The target was a helix-turn-helix domain-containing protein from Enterobacterales. Its binding site comprised a β-sheet with an exposed edge, the largely acidic loops around it, and one face of a neighboring helix.

Target sequence: MLMSKAAYAKYCSVSRQTVYDWIAKGDVVMSGSKIDVEATERQRKGGDESGPEITTTDPQESRTLEMTWEEFWKAVQAGDNKTPPATNEEIQQCVRLAAGELNWSVEFLEDEGIYLDDGDAEHYVVRYDLKTNAGVAIGLIRQELRYSASLCPDDMAEWSQEGLNALAEWA

Starting minibinder, 69 residues: STREERRRYFREVKEFLERKGFLEEYKRAYGEDYGEYAPVFQEFIREVAPDFVLAELENGDLYFLRRKR

Modelled complex:
């Protein structure tokens, strides 16, 4: 089974940066630009004793959705943001929630700029205002989500209702 | 990159657009007008920020991309 780096990060419940660090250390088996999950697991089992399972520290305020990548992407495409963000704080939170689904880092800069770090590249969004910049940022995240879903459409993942709403189209 | 470096790049982009007389027009540009700004942004990259690449969403929106390392 091959996964994109973004899909593998979500599969393991870690940031993309953590996956890139694992790749640099040689802890992950690559097949081209994708991760061979089965080979990586065989590598671990061949030399490893099972460690304790760590359950995540999910905040209870999130509504969890269990969907495949394809189902989530289709839900995002069909989504309607019935309560579009109106304040700067709401717009910023929308970007954070959207980026959080793929474990991207976000920073909001002076002059309403948006910085995104996907673990491999830095994205600098410099447009008219915060609302416009947020639209560009969410568009970037949606394009990556679509690409990753095309690579592993049937893989299950945990998503949030808030992230789905944030990724749904505005306007 | 550091937080201070990221803030510097945003400021430098805005200052460059201001010097070229595009800042107010860029602030108003939306949708179909992005192609007119690509040459100005490429000039910015050549003169100020050679580590960056100008990137484009499918809808034509422009942003700056910098690979780590």
């Amino acid at each position: 089974m091959l996964m994109s780096k973004a899909a593998y990060a979500k599969y393991c419940s870690v940031s993309r940066q953590t996956v890139y660090d694992w790749i640099a250390k040689g802890d992950v088996v690559m097949s081209g630009s994708k991760i061979d999950v089965e080979a990586t697991e065989r590598q671990r089992k061949g030399g490893d004793e099972s460690g304790p399972e760590i359950t995540t520290t999910d905040p209870q305020e999130s509504r969890t959705l269990e969907m495949t990548w394809e189902e989530f992407w289709k839900a995002v495409q069909a989504g309607d943001n019935k309560t579009p963000p109106a304040t700067n704080e709401e717009i910023q939170q929308c970007v954070r929630l959207a980026a959080g689904e793929l474990n991207w880092s976000v920073e909001f800069l002076e002059d309403e700029g948006i910085y995104l770090d996907d673990g491999d590249a830095e994205h600098y969004v410099v447009r008219y205002d915060l609302k416009t910049n947020a639209g560009v940022a969410i568009g970037l995240i949606r394009q990556e989500l679509r690409y990753s879903a095309s690579l592993c459409p049937d893989d299950m993942a945990e998503w949030s209702q808030e992230g789905l709403n944030a990724l749904a189209e505005w306007a | 990159s550091t937080r201070e470096e990221r803030r510097r790049y945003f400021r430098e982009v805005k200052e460059f657009l201001e010097r070229k007389g595009f800042l107010e027009e860029y602030k108003r540009a939306y949708g179909e007008d992005y192609g007119e700004y690509a040459p100005v942004f490429q000039e910015f990259i050549r003169e100020v920020a050679p580590d960056f690449v100008l990137a484009e969403l499918e809808n034509g929106d422009l942003y700056f991309l910098r690979r780590k390392r």

In the starting model, the binder's second strand paired with the target's backbone from Asp120 to Tyr124. Its first helix lay across target Leu109, Tyr124 and Val126, while binder Leu57 and Glu58 met the target helix. All structures and binding outcomes here were computed, and none was measured.

## Trial 1: Tyr9→Phe

Tyr9→Phe was predicted to be highly advantageous and became the current lead. Both rings, projecting from the binder's first helix, rested against target Tyr124. Removing the hydroxyl may have spared the cost of partly burying a polar group, although the contacts alone did not explain so large a gain.

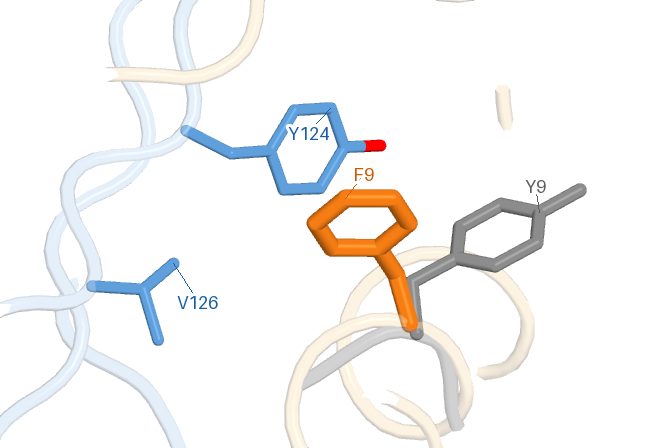
Tyr9→Phe, with the old side chain in gray, the new one in orange, and target Tyr124 and Val126 in blue. Each close-up shows one of several predicted models, with close polar atoms joined by dashes; the discussion ignores those that don't recur across predictions.

## Trial 2: Ser1→Gln/Glu58→Pro

Ser1→Gln/Glu58→Pro came out behind the current lead in the prediction. The binder's N-terminal residue lost its hydrogen bonding to target Glu122. In the binder's hairpin loop, proline only grazed target Gln143, giving up the glutamate's backbone hydrogen bond to that residue and its salt bridge to target Arg146. Either change could have been responsible.

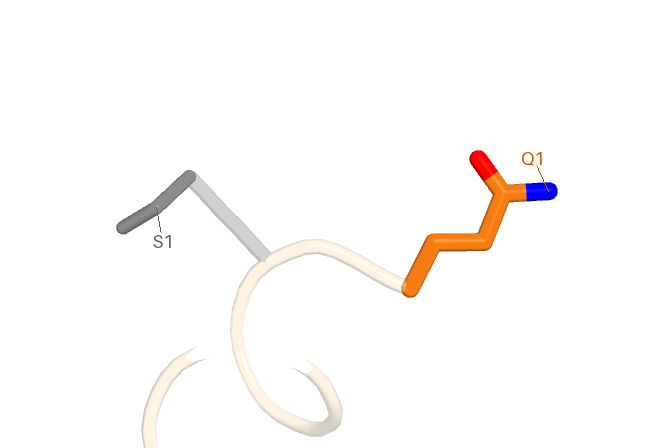
Ser1→Gln, with the old binder superimposed on the new pose and no target residue near enough to draw.

## Trial 3: Phe9→Ala

With Phe9→Ala, the modelled interaction got much weaker, and the binder could not be placed reliably. A methyl group was presumably too small to cover target Tyr124 as the ring had.

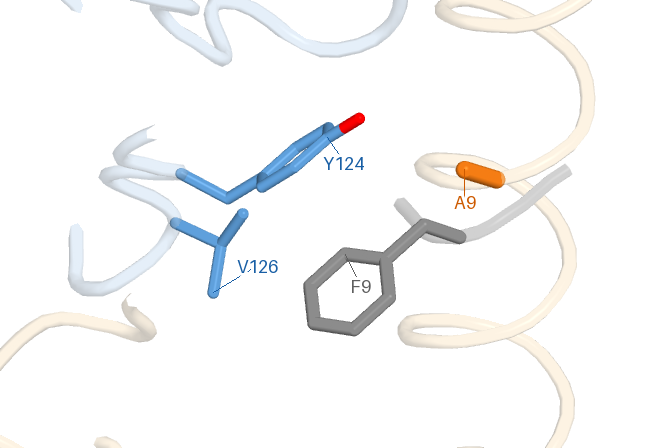
Phe9→Ala beside target Tyr124 and Val126.

## Trial 4: Lys14→Arg

Lys14→Arg was computed to be favorable and was carried forward. On the binder's first helix, lysine had formed a salt bridge with target Glu112. Arginine paired with target Asp111 instead and added a backbone hydrogen bond with target Tyr128. Its broad guanidinium group may have bridged these two loops better while keeping the positive charge.

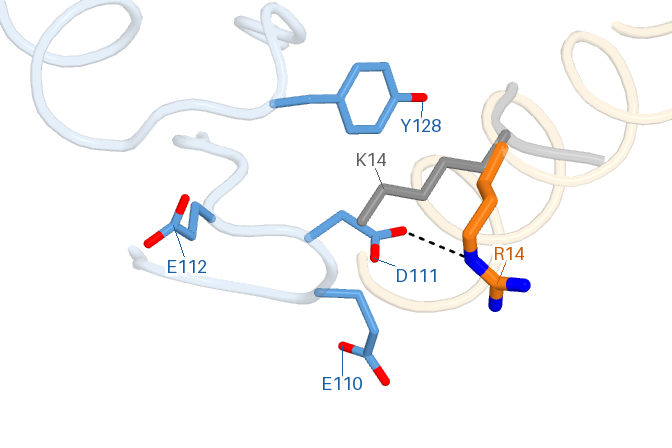
Lys14→Arg among target Glu110, Asp111, Glu112 and Tyr128.

## Trial 5: Phe64→Gln

Phe64→Gln was predicted to be severely damaging. This residue in the binder's second strand kept its backbone pairing with target Tyr124 but no longer lay against target Val126. Binder Arg7 also lost contact with target Leu109 and Glu110. The strand pairing apparently needed hydrophobic packing alongside it, which a polar amide could not supply.

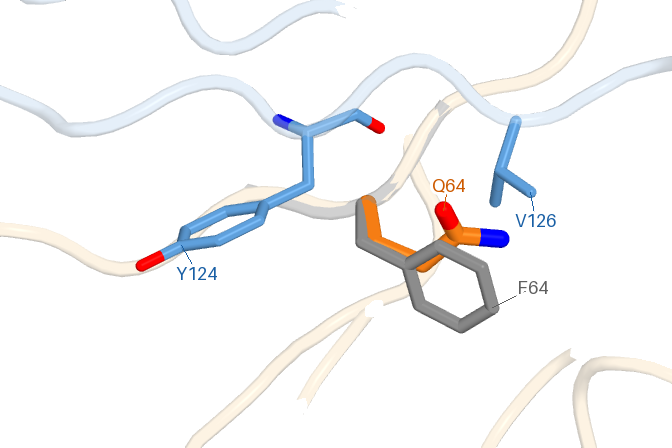
Phe64→Gln with target Tyr124 and Val126.

## Trial 6: Leu65→Ser

Leu65→Ser was predicted to be tolerated, leaving the current lead in place. At this next position along the binder strand, packing against target His123 gave way to a hydrogen bond with the same residue. Histidine can accommodate either kind of partner, so the exchange was plausibly an even one.

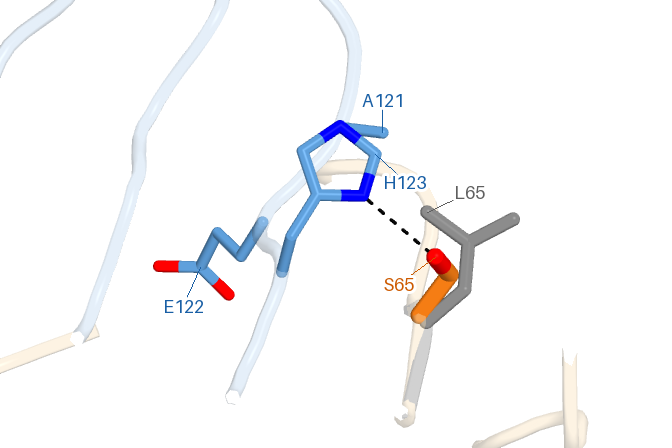
Leu65→Ser next to target Ala121, Glu122 and His123.

## Trial 7: Tyr26→Val/Asp61→Asn

Tyr26→Val/Asp61→Asn came out ahead in the prediction, and both changes joined Phe9 and Arg14 in the current lead. In the binder's second helix, valine touched target Tyr128, as tyrosine had. In its second strand, asparagine stayed against target Val136 and gained a hydrogen bond to target Arg127. That bond may have helped, but neither change was tested alone.

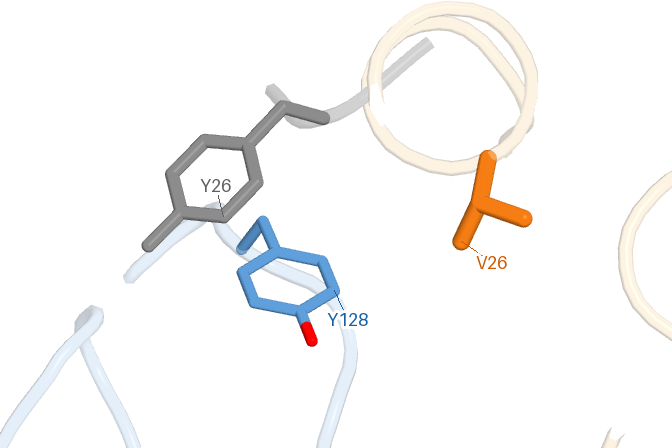
Tyr26→Val near target Tyr128, with the old binder superimposed on the new pose.

## Trial 8: Arg7→Glu

Arg7→Glu was computed to be about neutral and was not kept. This position on the binder's first helix still touched target Leu109, but its salt bridge to target Glu110 became a close approach of like charges. A new hydrogen bond to that residue's backbone, and a salt bridge to it from binder Arg14, may have compensated.

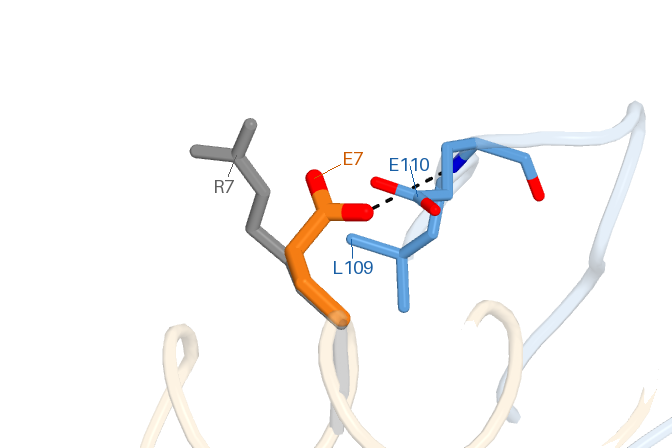
Arg7→Glu beside target Leu109 and Glu110.

## Trial 9: Arg66→Thr

Arg66→Thr made the modelled interaction far weaker. From the binder's second strand, arginine had held target Glu122 through both backbone pairing and a salt bridge. Threonine engaged target His123 instead, and the whole binder shifted. The long, positive side chain had probably helped keep the strands aligned.

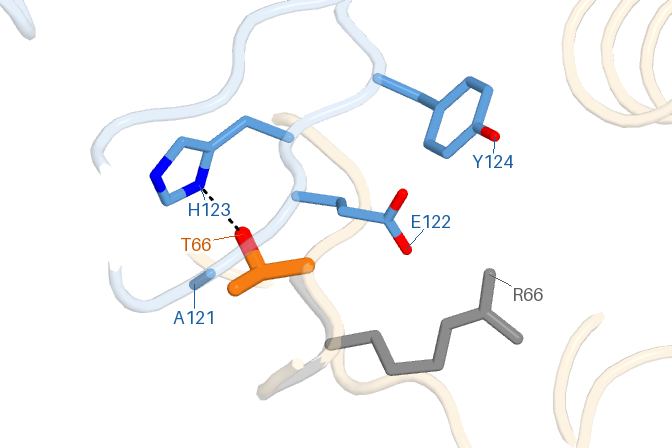
Arg66→Thr along target Ala121, Glu122, His123 and Tyr124.

## Trial 10: Phe9→Leu

Phe9→Leu fell far behind the current lead in the prediction. Leucine still reached target Tyr124, but the adjacent binder Phe10 lost contact with target Ile114 and Tyr124. Taken with the tyrosine and alanine results, this suggested that position 9 needed a side chain that was large, flat and nonpolar.

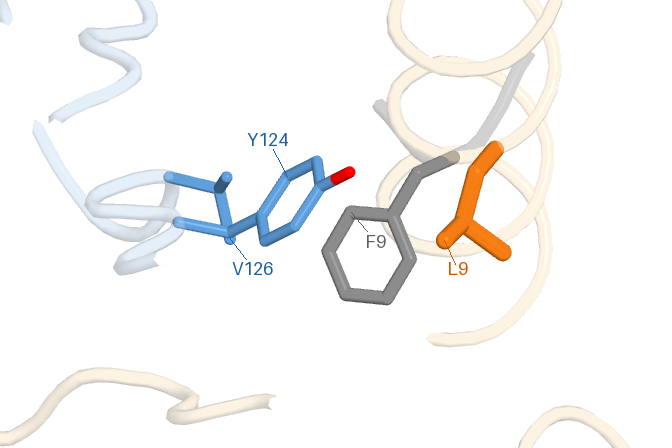
Phe9→Leu with target Tyr124 and Val126.

## Trial 11: Phe10→Ile/Val26→Leu

Phe10→Ile/Val26→Leu was computed to be strongly unfavorable. From the binder's first helix, Phe10 had nestled among target Leu109, Glu110, Gly113, Ile114, Tyr124 and Val126. Of these, the β-branched isoleucine reached only Leu109 and Tyr124. Meanwhile, binder Leu26 failed to keep valine's contact with target Tyr128. Packing suffered in both places, so the cost could not be assigned to either alone.

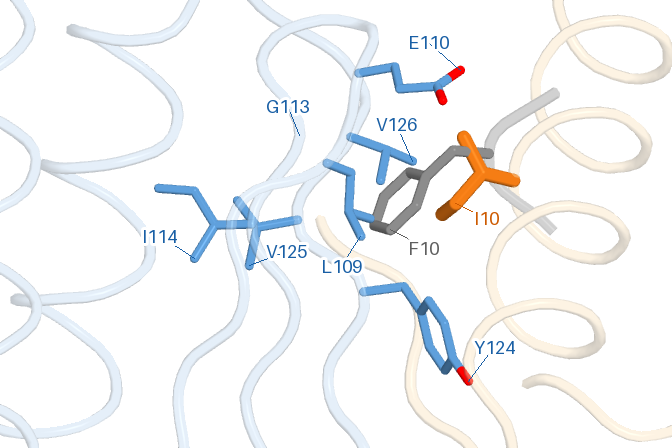
Phe10→Ile amid target Leu109, Glu110, Gly113, Ile114, Tyr124, Val125 and Val126.

## Trial 12: Phe64→Arg

Phe64→Arg was predicted to be very damaging, and no trustworthy binding pose emerged. There were thus no new contacts to interpret, but a charged group would likely be ill suited to the nonpolar surface of target Val126, where the ring had sat.

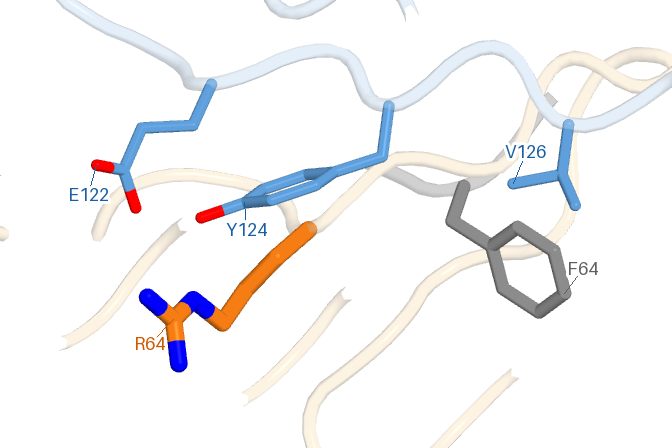
Phe64→Arg overlaid on the earlier design's pose, with target Glu122, Tyr124 and Val126.

## Trial 13: Phe10→Asn

The modelled interaction weakened sharply with Phe10→Asn. Asparagine hydrogen-bonded to the backbone of target Glu110, but retained the ring's packing only at target Val126. Binder Leu23 and Val26 also came away from target Tyr128. The polar bond seemed a poor replacement for filling this hydrophobic patch.

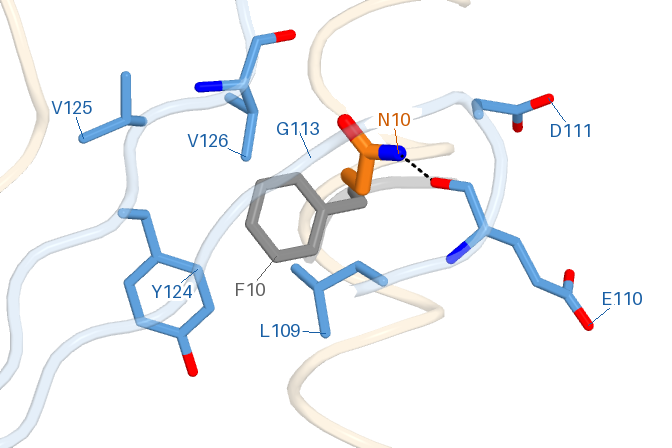
Phe10→Asn with nearby target residues, including Leu109, Glu110, Tyr124 and Val126.

## Trial 14: Arg14→Ala/Phe64→Asp

Arg14→Ala/Phe64→Asp came out far behind in the prediction, with the binder's placement left uncertain. Alanine removed the side chain that had engaged target Asp111 and Tyr128, while aspartate put a charge in place of the ring that had covered target Val126. The other position 64 variants suggested that aspartate alone could have sufficed, so the cost of losing binder Arg14 remained unknown.

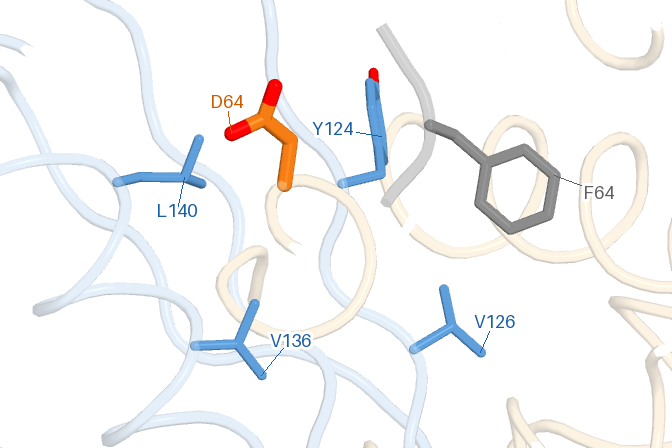
Phe64→Asp overlaid on the earlier design's pose, with target Tyr124, Val126, Val136 and Leu140.

## Trial 15: Ser1→Asn

Ser1→Asn was computed to be highly unfavorable. At the binder's N-terminus, asparagine kept a hydrogen bond to target Glu122 and added another to target Tyr124, so the local contacts did not explain the result. Farther off, binder Arg14 lost its salt bridge to target Asp111 and binder Phe10 left target Ile114, which may have contributed.

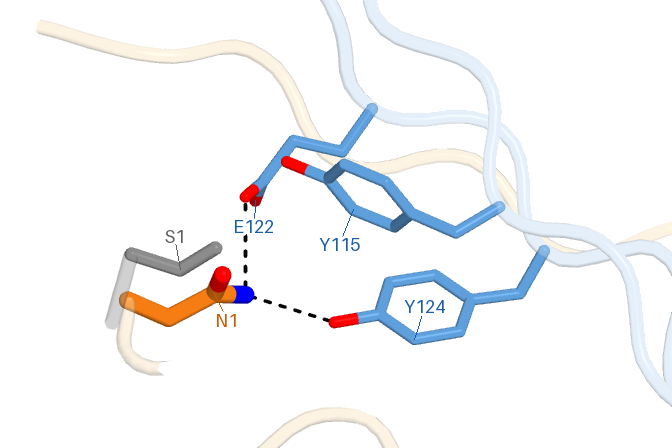
Ser1→Asn near target Tyr115, Glu122 and Tyr124.

## Trial 16: Glu58→His

With Glu58→His, the modelled interaction got weaker. Histidine in the binder's hairpin loop found no lasting partner, whereas glutamate had engaged target Gln143 and Arg146. As in the variant containing proline here, losing the negative charge opposite that arginine probably loosened the hold on the target helix.

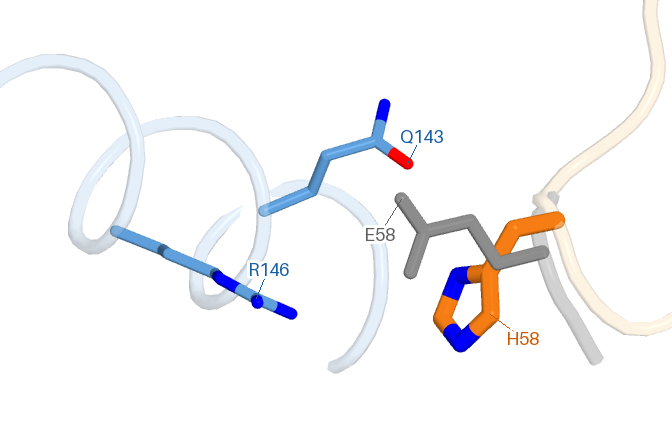
Glu58→His with target Gln143 and Arg146.

## Trial 17: Phe10→Met

Phe10→Met was predicted to be tolerated but did not displace the current lead. Methionine preserved the contacts with target Leu109, Glu110, Gly113 and Val126, while losing those with Ile114 and Tyr124. Its long, flexible, nonpolar chain apparently filled the ring's space better than isoleucine or asparagine had.

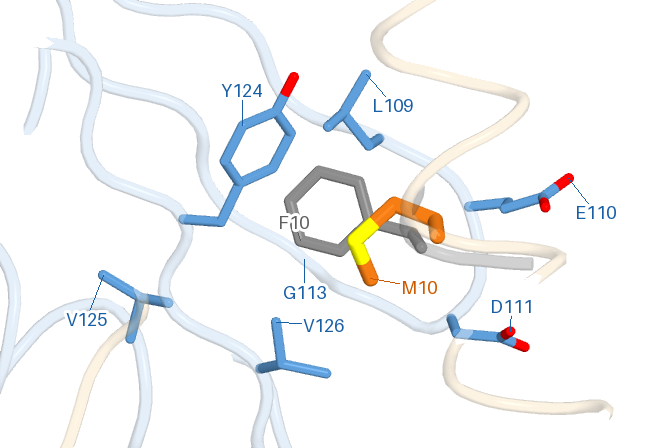
Phe10→Met with surrounding target residues, including Leu109, Glu110, Gly113 and Val126.

## The final design and the target's preferences

The best design was the one from trial 7, carrying Tyr9→Phe/Lys14→Arg/Tyr26→Val/Asp61→Asn. It came out far ahead of the start in the prediction.

Final sequence: STREERRRFFREVREFLERKGFLEEVKRAYGEDYGEYAPVFQEFIREVAPDFVLAELENGNLYFLRRKR

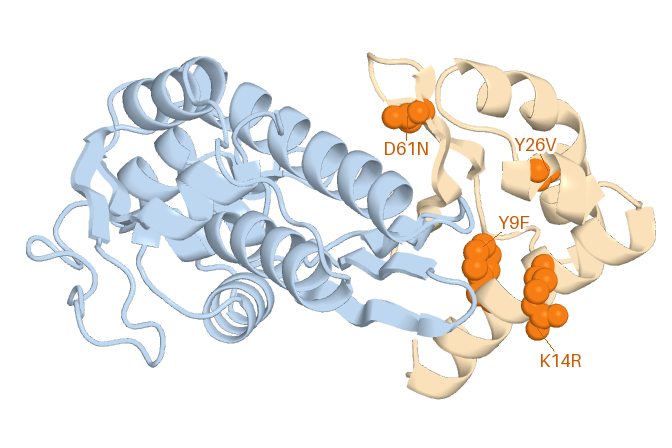
The final complex, with the target in pale blue, the binder in pale orange, and side chains that differ from the start as orange spheres.

The predictions favored a binder that paired a strand with the target's sheet edge and covered target Leu109, Tyr124 and Val126 with large nonpolar side chains. On the binder, that meant phenylalanine at positions 9 and 64, and phenylalanine or methionine at 10. Around this core they favored complementary charges: binder Arg14 against target Asp111, binder Arg66 against target Glu122, and binder Glu58 against target Arg146. Binder Val26 and Asn61 were favored as a pair, while positions 7 and 65 accepted glutamate and serine, respectively.

The predictions argued against tyrosine or a smaller aliphatic residue at binder position 9, polar replacements at 10, and polar or charged ones at 64. They also disfavored giving up the charge at 58 or 66, or exchanging Ser1 for a larger amide.